Antibody substitutions against a YCII-related protein

The target is a YCII-related domain-containing protein from Actinomycetes.

Target sequence: MKYAMLIFGDDREWSGLSPAEEQDAMKQVYDWYERWQPTGKIADGGAELQPRETAKTVRADGTGQPMISDGPYLELKEVIGAVVMLECDDIDEAARIAATWPLTAGMSALEVRPVMSREQL

Starting antibody Fv, numbered sequentially along each chain: VH: QVQLQQSGPRLVRPSQTLSLTCAISGDSKISNSDGHSWIRQSPSRGLEWLGRTYYHGEWKDDYAVSVKSRITVNPDTSRNQFTLQLNSVTPEDTALYYCARGLEFFTIKMDFFTYWGQGTLVTVSS VL: QSALTQPASVSGSPGQSITISCTGTSSEVGKLNSVSWYQQHPDKAPKVLLYEGSLQKSGVSSRFSGSKSGNTASLTISGLQAEDQADYHCSSKAEDNNHVFGGGTKLTVL

The two are predicted to dock like this:
Amino acid sequence: MKYAMLIFGDDREWSGLSPAEEQDAMKQVYDWYERWQPTGKIADGGAELQPRETAKTVRADGTGQPMISDGPYLELKEVIGAVVMLECDDIDEAARIAATWPLTAGMSALEVRPVMSREQL
Amino acid sequence: QVQLQQSGPRLVRPSQTLSLTCAISGDSKISNSDGHSWIRQSPSRGLEWLGRTYYHGEWKDDYAVSVKSRITVNPDTSRNQFTLQLNSVTPEDTALYYCARGLEFFTIKMDFFTYWGQGTLVTVSS
Amino acid sequence: QSALTQPASVSGSPGQSITISCTGTSSEVGKLNSVSWYQQHPDKAPKVLLYEGSLQKSGVSSRFSGSKSGNTASLTISGLQAEDQADYHCSSKAEDNNHVFGGGTKLTVL
């Protein structure tokens, strides 16, 4: 069963790292992949997102027409920064795997949620 | 853990097709976004990357210029394996052939070879 | 005639440091994008030591370090040990989604 692992953090902390600090932080992420990739628990390698200011938000206005604005949906200190897809037996396994993710500068929290199966709907 | 197990003939005649198979054992699936490569080694050329197949929304291939007219790398997702076909071989294709997987880590795109098969010495001669 | 040039051999004594160079000789590999280093003992498959120029594969000794300057990448082995005697290969991503290996370097521990 697939699970979305959503990685949140303060991308300003991330972009403020020196090259050496960024390399060290990425080394910890790559060590996590080295641990879990061979187990088959990673459905795909995921995607790292660009900083929040590159985002566009689309909402319906009061008349149901689309409105496009610059920036992320919510103005929070922490924004979504990456997504990884897991292949696990249950949510508790997915959460245990996510708990091993390195929580360094710019990566402060993870949310793990089951992917909806259309075959069951 | 992941292992790559190679199979195929060790002797091939000139002008024939060299065919090798690489089976992936363990929990990993060939449909992952990892690169599935063939690399050969000879005393005269050292290590030589030949090509790969990988899945990014669809199956894609990259082949070394030196062999691209003769090579095909095919995935077989049902058997969790991938194959090399090298057409019109000559004695210069005699080499130790490896299969290898280049893992895609987040921002690294199949850029180094983490898992290697045991190697198959293929001789091309009459 | 490889697009990545390595010395054919290097040698050193136990406890010393040695450096193996890997030089890009064409515009396609001269940037040295995604350099990796492999150790190969006789009759064994290569084993990755470093990736992205300087990141150590999990479980690889910190005695192995990597650097890059211009069109040359370097592998440094400090505190040389007898088991370091092997062949060493560099590789780089080429601009056309290809990979190129260097010619290899035989390290002899005296």

All structures and binding outcomes here are computed predictions, not experimental measurements.

Heavy-chain Asp34, in CDR-H1, hydrogen-bonds to target Gln37. What happens when p.Asp34Gly removes its side chain?

Result: The calculation favors this mutant, which becomes the template for further changes. Gly34 only grazes Gln37, but heavy-chain Asn32 now meets target Gly40, and heavy-chain Ser33 forms a backbone hydrogen bond with target Ile42. Glycine's flexibility probably lets the loop settle closer.

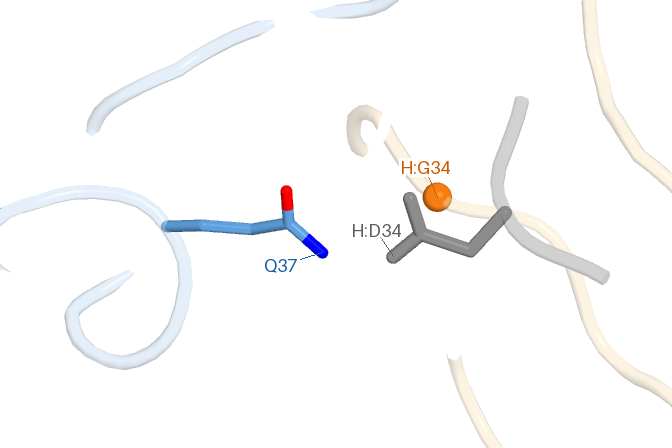
Heavy-chain p.Asp34Gly beside target Gln37, with the old residue gray, the new one orange and the target blue. Here and below, any dashes link polar atoms that lie close in one sampled model; the text counts only contacts that most of the models share.

Heavy-chain Asn32 now rests against target Gly40. How does an aromatic ring, p.Asn32Tyr, fare there?

Result: It is expected to hurt, and the template stands. Tyr32 reaches target Ala43 as well as Gly40, but heavy-chain Ser33 loses its hold on target Ile42. The bulky ring may displace the neighboring backbone.

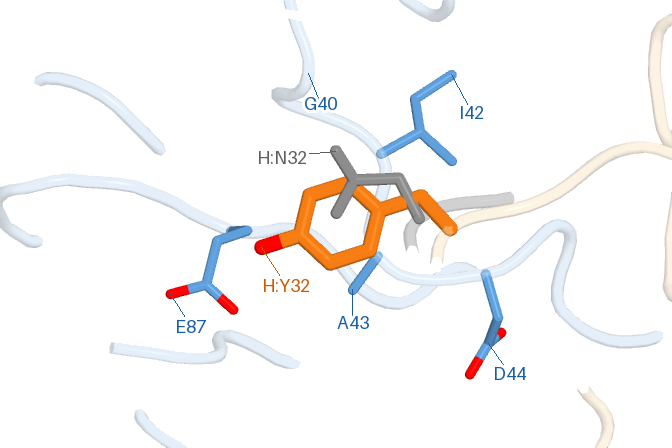
Heavy-chain p.Asn32Tyr near target Gly40, Ile42 and Ala43.

In CDR-H3, heavy-chain Phe112 leans on target Tyr30. What does the smaller side chain of p.Phe112Leu do?

Result: The prediction hardly moves, so the template stays. Leu112 makes no lasting target contact, while light-chain Lys57 gains a salt bridge to target Glu34. Losses and gains across the interface seem to cancel.

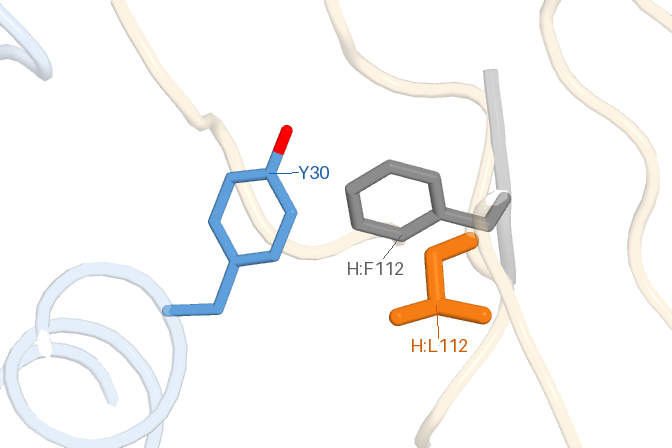
Heavy-chain p.Phe112Leu beside target Tyr30.

Heavy-chain Gly57, in CDR-H2, has no consistent partner on the target. Does adding a methyl group with p.Gly57Ala matter?

Result: The calculation is indifferent, and glycine is retained. Ala57 finds no partner either. Heavy-chain Phe105 loses touch with target Met26 and Val29, apparently at little cost.

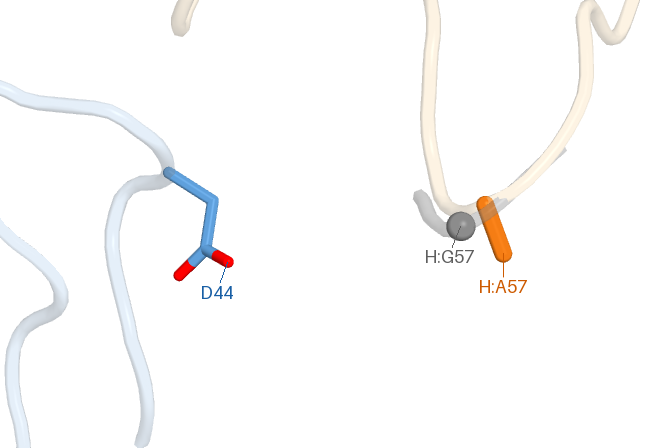
Heavy-chain p.Gly57Ala near target Asp44.

Heavy-chain Ser28 lies against target Pro38, while heavy-chain His56 and Gly57 make no regular contact. What follows from combining p.Ser28His, p.His56Lys and p.Gly57His?

Result: The mutant is strongly disfavored by the calculation and is dropped. No reliable bound arrangement emerges, so contacts cannot explain the outcome, and no single substitution can be blamed.

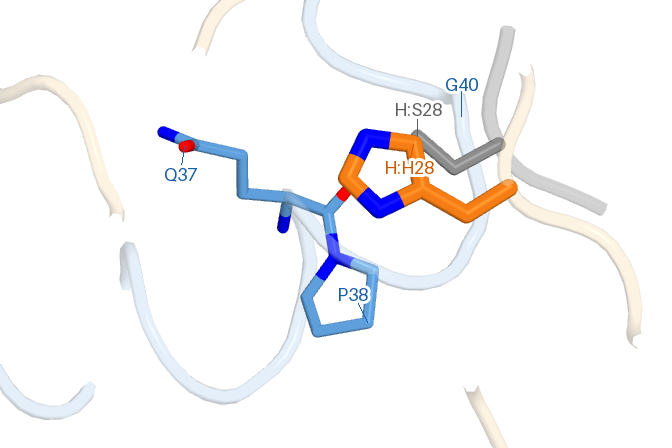
Heavy-chain p.Ser28His with target Gln37, Pro38 and Gly40.

What about changing heavy-chain Ser28 alone, adding a methyl group beside target Pro38 with p.Ser28Thr?

Result: Predicted binding is about the same, leaving the template unchanged. Thr28 keeps the Pro38 contact, although heavy-chain Gly102 loses a backbone hydrogen bond to target Gln37. The extra methyl appears to fit without adding anything.

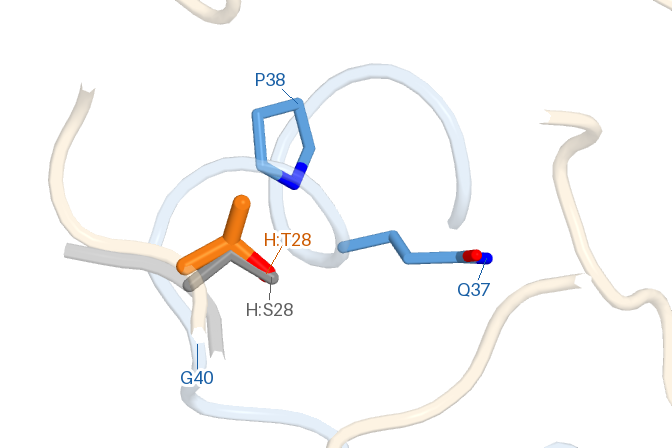
Heavy-chain p.Ser28Thr with target Gln37, Pro38 and Gly40.

Heavy-chain Phe105, in CDR-H3, touches Met26, Val29, Tyr30 and Tyr33 along a target helix. How is the added hydroxyl of p.Phe105Tyr received?

Result: It is roughly neutral in the calculation and is not kept. Tyr105 holds both target tyrosines and trades Met26 and Val29 for target Gly45. Heavy-chain Thr107 gains a hydrogen bond to Tyr30, but CDR-H1 gives up some contacts, perhaps evening the balance.

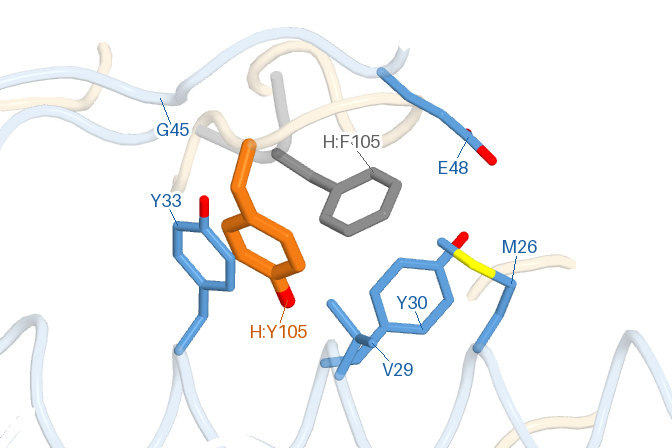
Heavy-chain p.Phe105Tyr among target Met26, Val29, Tyr30, Tyr33 and Gly45.

And if p.Phe105Val replaces that same heavy-chain ring with a short, branched side chain?

Result: This substitution is expected to help, and it enters the template. Val105 touches just target Tyr30 and Tyr33, and heavy-chain Ser33 gains a hydrogen bond to target Gln37. Phenylalanine, tyrosine and valine all reach those tyrosines, suggesting that this is the contact that matters and that valine supplies it with less crowding.

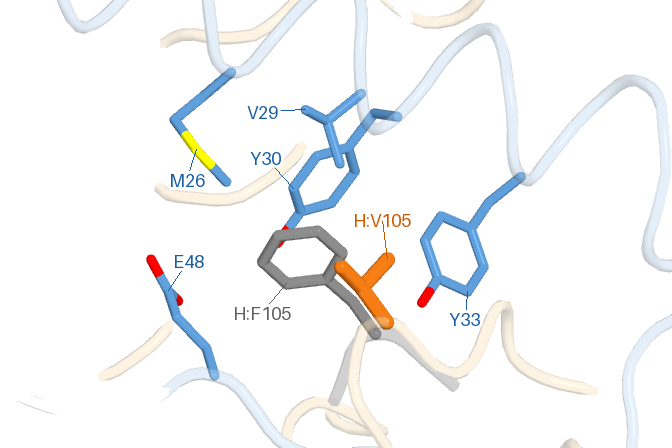
Heavy-chain p.Phe105Val among target Met26, Val29, Tyr30 and Tyr33.

In the heavy chain, the Glu104 backbone hydrogen-bonds to target Gln37, Phe112 meets target Tyr30, and Thr114 has no stable partner. How do p.Glu104Leu, p.Phe112Leu and p.Thr114Ser perform together?

Result: The calculation favors the trio, and all are carried forward. Leu104 only brushes the target, and the other two make no lasting contact. Elsewhere, heavy-chain Met110 reaches Tyr30, and the light-chain Glu52 backbone bonds to target Gln23. The benefit may come from a reshaped CDR-H3, but it cannot be assigned to one substitution.

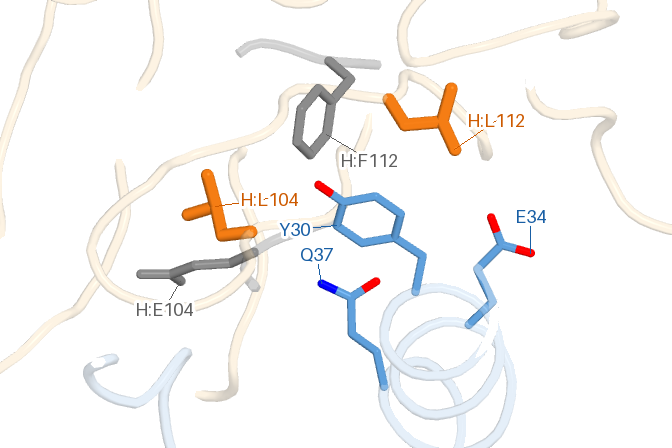
Heavy-chain p.Glu104Leu and p.Phe112Leu near target Tyr30, Glu34 and Gln37.

Heavy-chain Leu103 nestles against target Tyr33, Glu34 and Gln37. What is the effect of p.Leu103Pro?

Result: It is expected to hurt badly, so leucine stays. Pro103 retains only a glancing contact with Gln37. Proline probably lacks the reach to cover this helical surface, and its constrained backbone may also distort the loop.

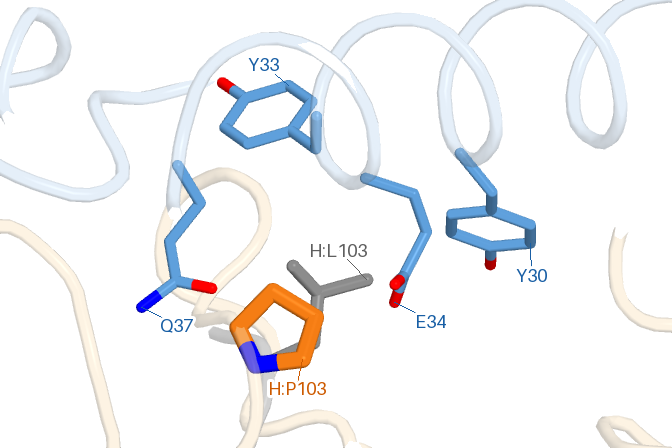
Heavy-chain p.Leu103Pro against target Tyr30, Tyr33, Glu34 and Gln37.

Heavy-chain Ser28 now skims target Gln37, Pro38 and Gly40, heavy-chain Thr107 grazes target Gly46, and heavy-chain Met110 touches target Tyr30. What if all three shrink, through p.Ser28Ala, p.Thr107Gly and p.Met110Thr?

Result: Favored by the calculation, this mutant becomes the template. Ala28 sits against target Thr39, Thr110 keeps Tyr30, and Gly107 has no regular partner. Heavy-chain Lys29 gains a salt bridge to target Glu87, and heavy-chain Asn32 bonds to the target Gly40 backbone, while heavy-chain Ser33 releases target Ile42. Smaller side chains may let the loops reseat, though their separate contributions are unknown.

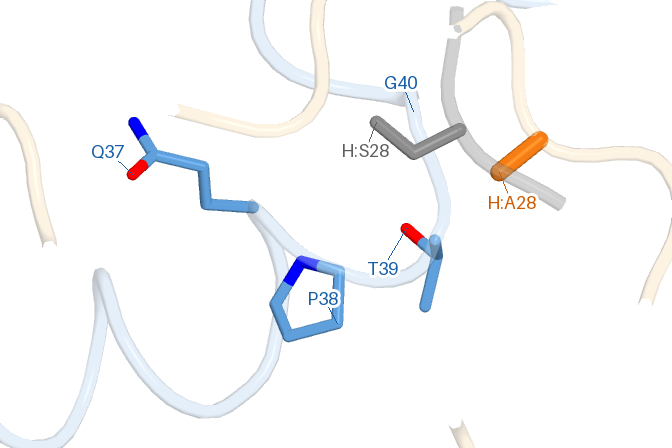
Heavy-chain p.Ser28Ala beside target Gln37, Pro38, Thr39 and Gly40.

Light-chain Ser54, in CDR-L2, hydrogen-bonds to target Gln23. How does a hydrophobic replacement, p.Ser54Ile, compare?

Result: The calculation strongly disfavors it, and serine remains. Ile54 still touches Gln23, but its side chain cannot hydrogen-bond. The distant salt bridge between heavy-chain Lys29 and target Glu87 also disappears, suggesting that the added bulk or the lost bond shifts the antibody's overall fit.

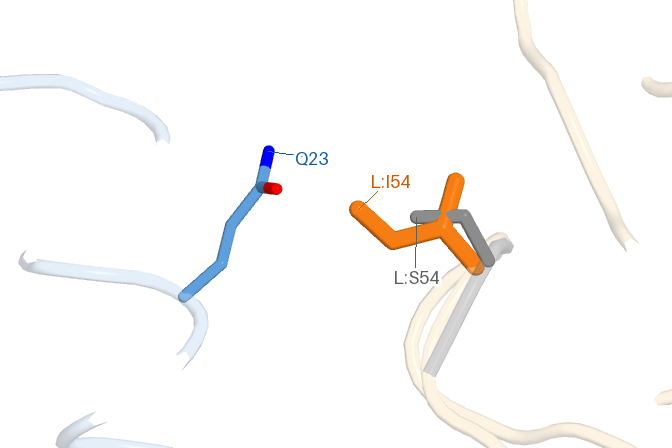
Light-chain p.Ser54Ile beside target Gln23.

Hydrogen bonds link heavy-chain Ser114 to target Glu34, light-chain Glu52 to target Tyr30, and light-chain Ser58 to target Lys27 and Asp31. What comes of heavy-chain p.Ser114Pro with light-chain p.Glu52Leu and p.Ser58Thr?

Result: The combination is expected to hurt considerably and is set aside. Pro114 scarcely reaches Glu34, Leu52 touches Tyr30 without bonding, and Thr58 bonds only to Asp31. The salt bridge to target Glu87 goes too. Losing these polar links together is a plausible cause.

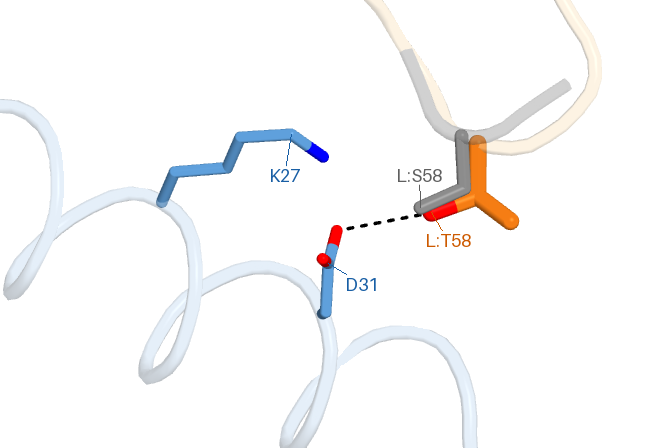
Light-chain p.Ser58Thr near target Lys27 and Asp31.

The heavy-chain Leu104 backbone bonds to target Gln37, heavy-chain Tyr115 rests on target Pro38, and light-chain framework residue Tyr51 meets target Tyr30. How do heavy-chain p.Leu104Thr and p.Tyr115Asp fare with light-chain p.Tyr51Arg?

Result: The mutant is heavily disfavored by the calculation, and the template holds. Thr104 keeps the backbone bond, and Arg51 still touches Tyr30 while adding salt bridges to target Asp31 and Glu34. Asp115, however, nearly loses Pro38, and heavy-chain Ser114 stops bonding to Glu34. The new charge pairs may not repay the lost aromatic packing, though the substitutions cannot be judged separately.

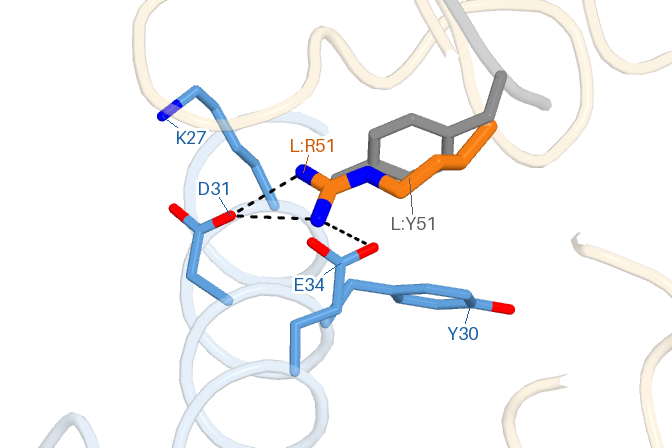
Light-chain p.Tyr51Arg among target Lys27, Tyr30, Asp31 and Glu34.

The best design overall carries heavy-chain p.Ser28Ala, p.Asp34Gly, p.Glu104Leu, p.Phe105Val, p.Thr107Gly, p.Met110Thr, p.Phe112Leu and p.Thr114Ser, with the light chain unchanged. The calculation strongly favors it over the starting antibody and models its interface with confidence.

Final sequence: VH: QVQLQQSGPRLVRPSQTLSLTCAISGDAKISNSGGHSWIRQSPSRGLEWLGRTYYHGEWKDDYAVSVKSRITVNPDTSRNQFTLQLNSVTPEDTALYYCARGLLVFGIKTDLFSYWGQGTLVTVSS VL: QSALTQPASVSGSPGQSITISCTGTSSEVGKLNSVSWYQQHPDKAPKVLLYEGSLQKSGVSSRFSGSKSGNTASLTISGLQAEDQADYHCSSKAEDNNHVFGGGTKLTVL

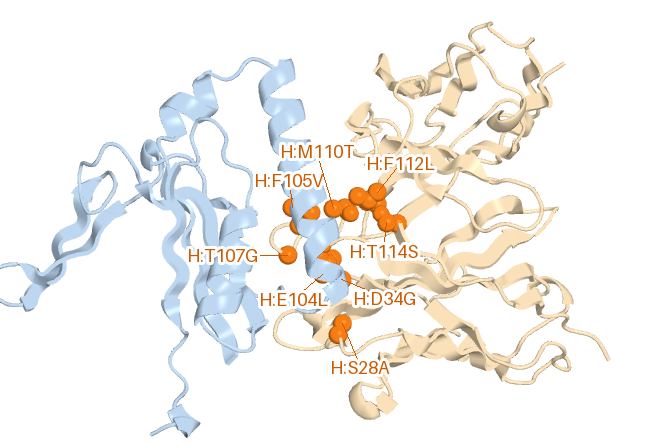
The final complex, with the target pale blue, the antibody pale orange and the substituted side chains as orange spheres.

For this target, the predictions favor nonpolar coverage of the helix bearing Tyr30 and Tyr33. In the heavy chain, that means leucine at position 103 and a compact valine at 105, with Phe106 reaching target Ala47, Ala82, Val84 and Trp101, and Tyr115 covering target Pro38. They also favor glycine at heavy-chain position 34 and, as a group, small residues at 28, 107 and 110, a setting in which heavy-chain Lys29 and Asn32 engage target Glu87.

On the light chain, the preferred design offers polar partners: Glu52 for target Tyr30, Ser54 for target Gln23, Lys57 for target Glu34, and Ser58 for target Lys27 and Asp31. The predictions argue against proline at heavy-chain 103, tyrosine at heavy-chain 32 and isoleucine at light-chain 54, and against combinations that strip hydrogen bonds from the helix or exchange interface tyrosines for charged residues.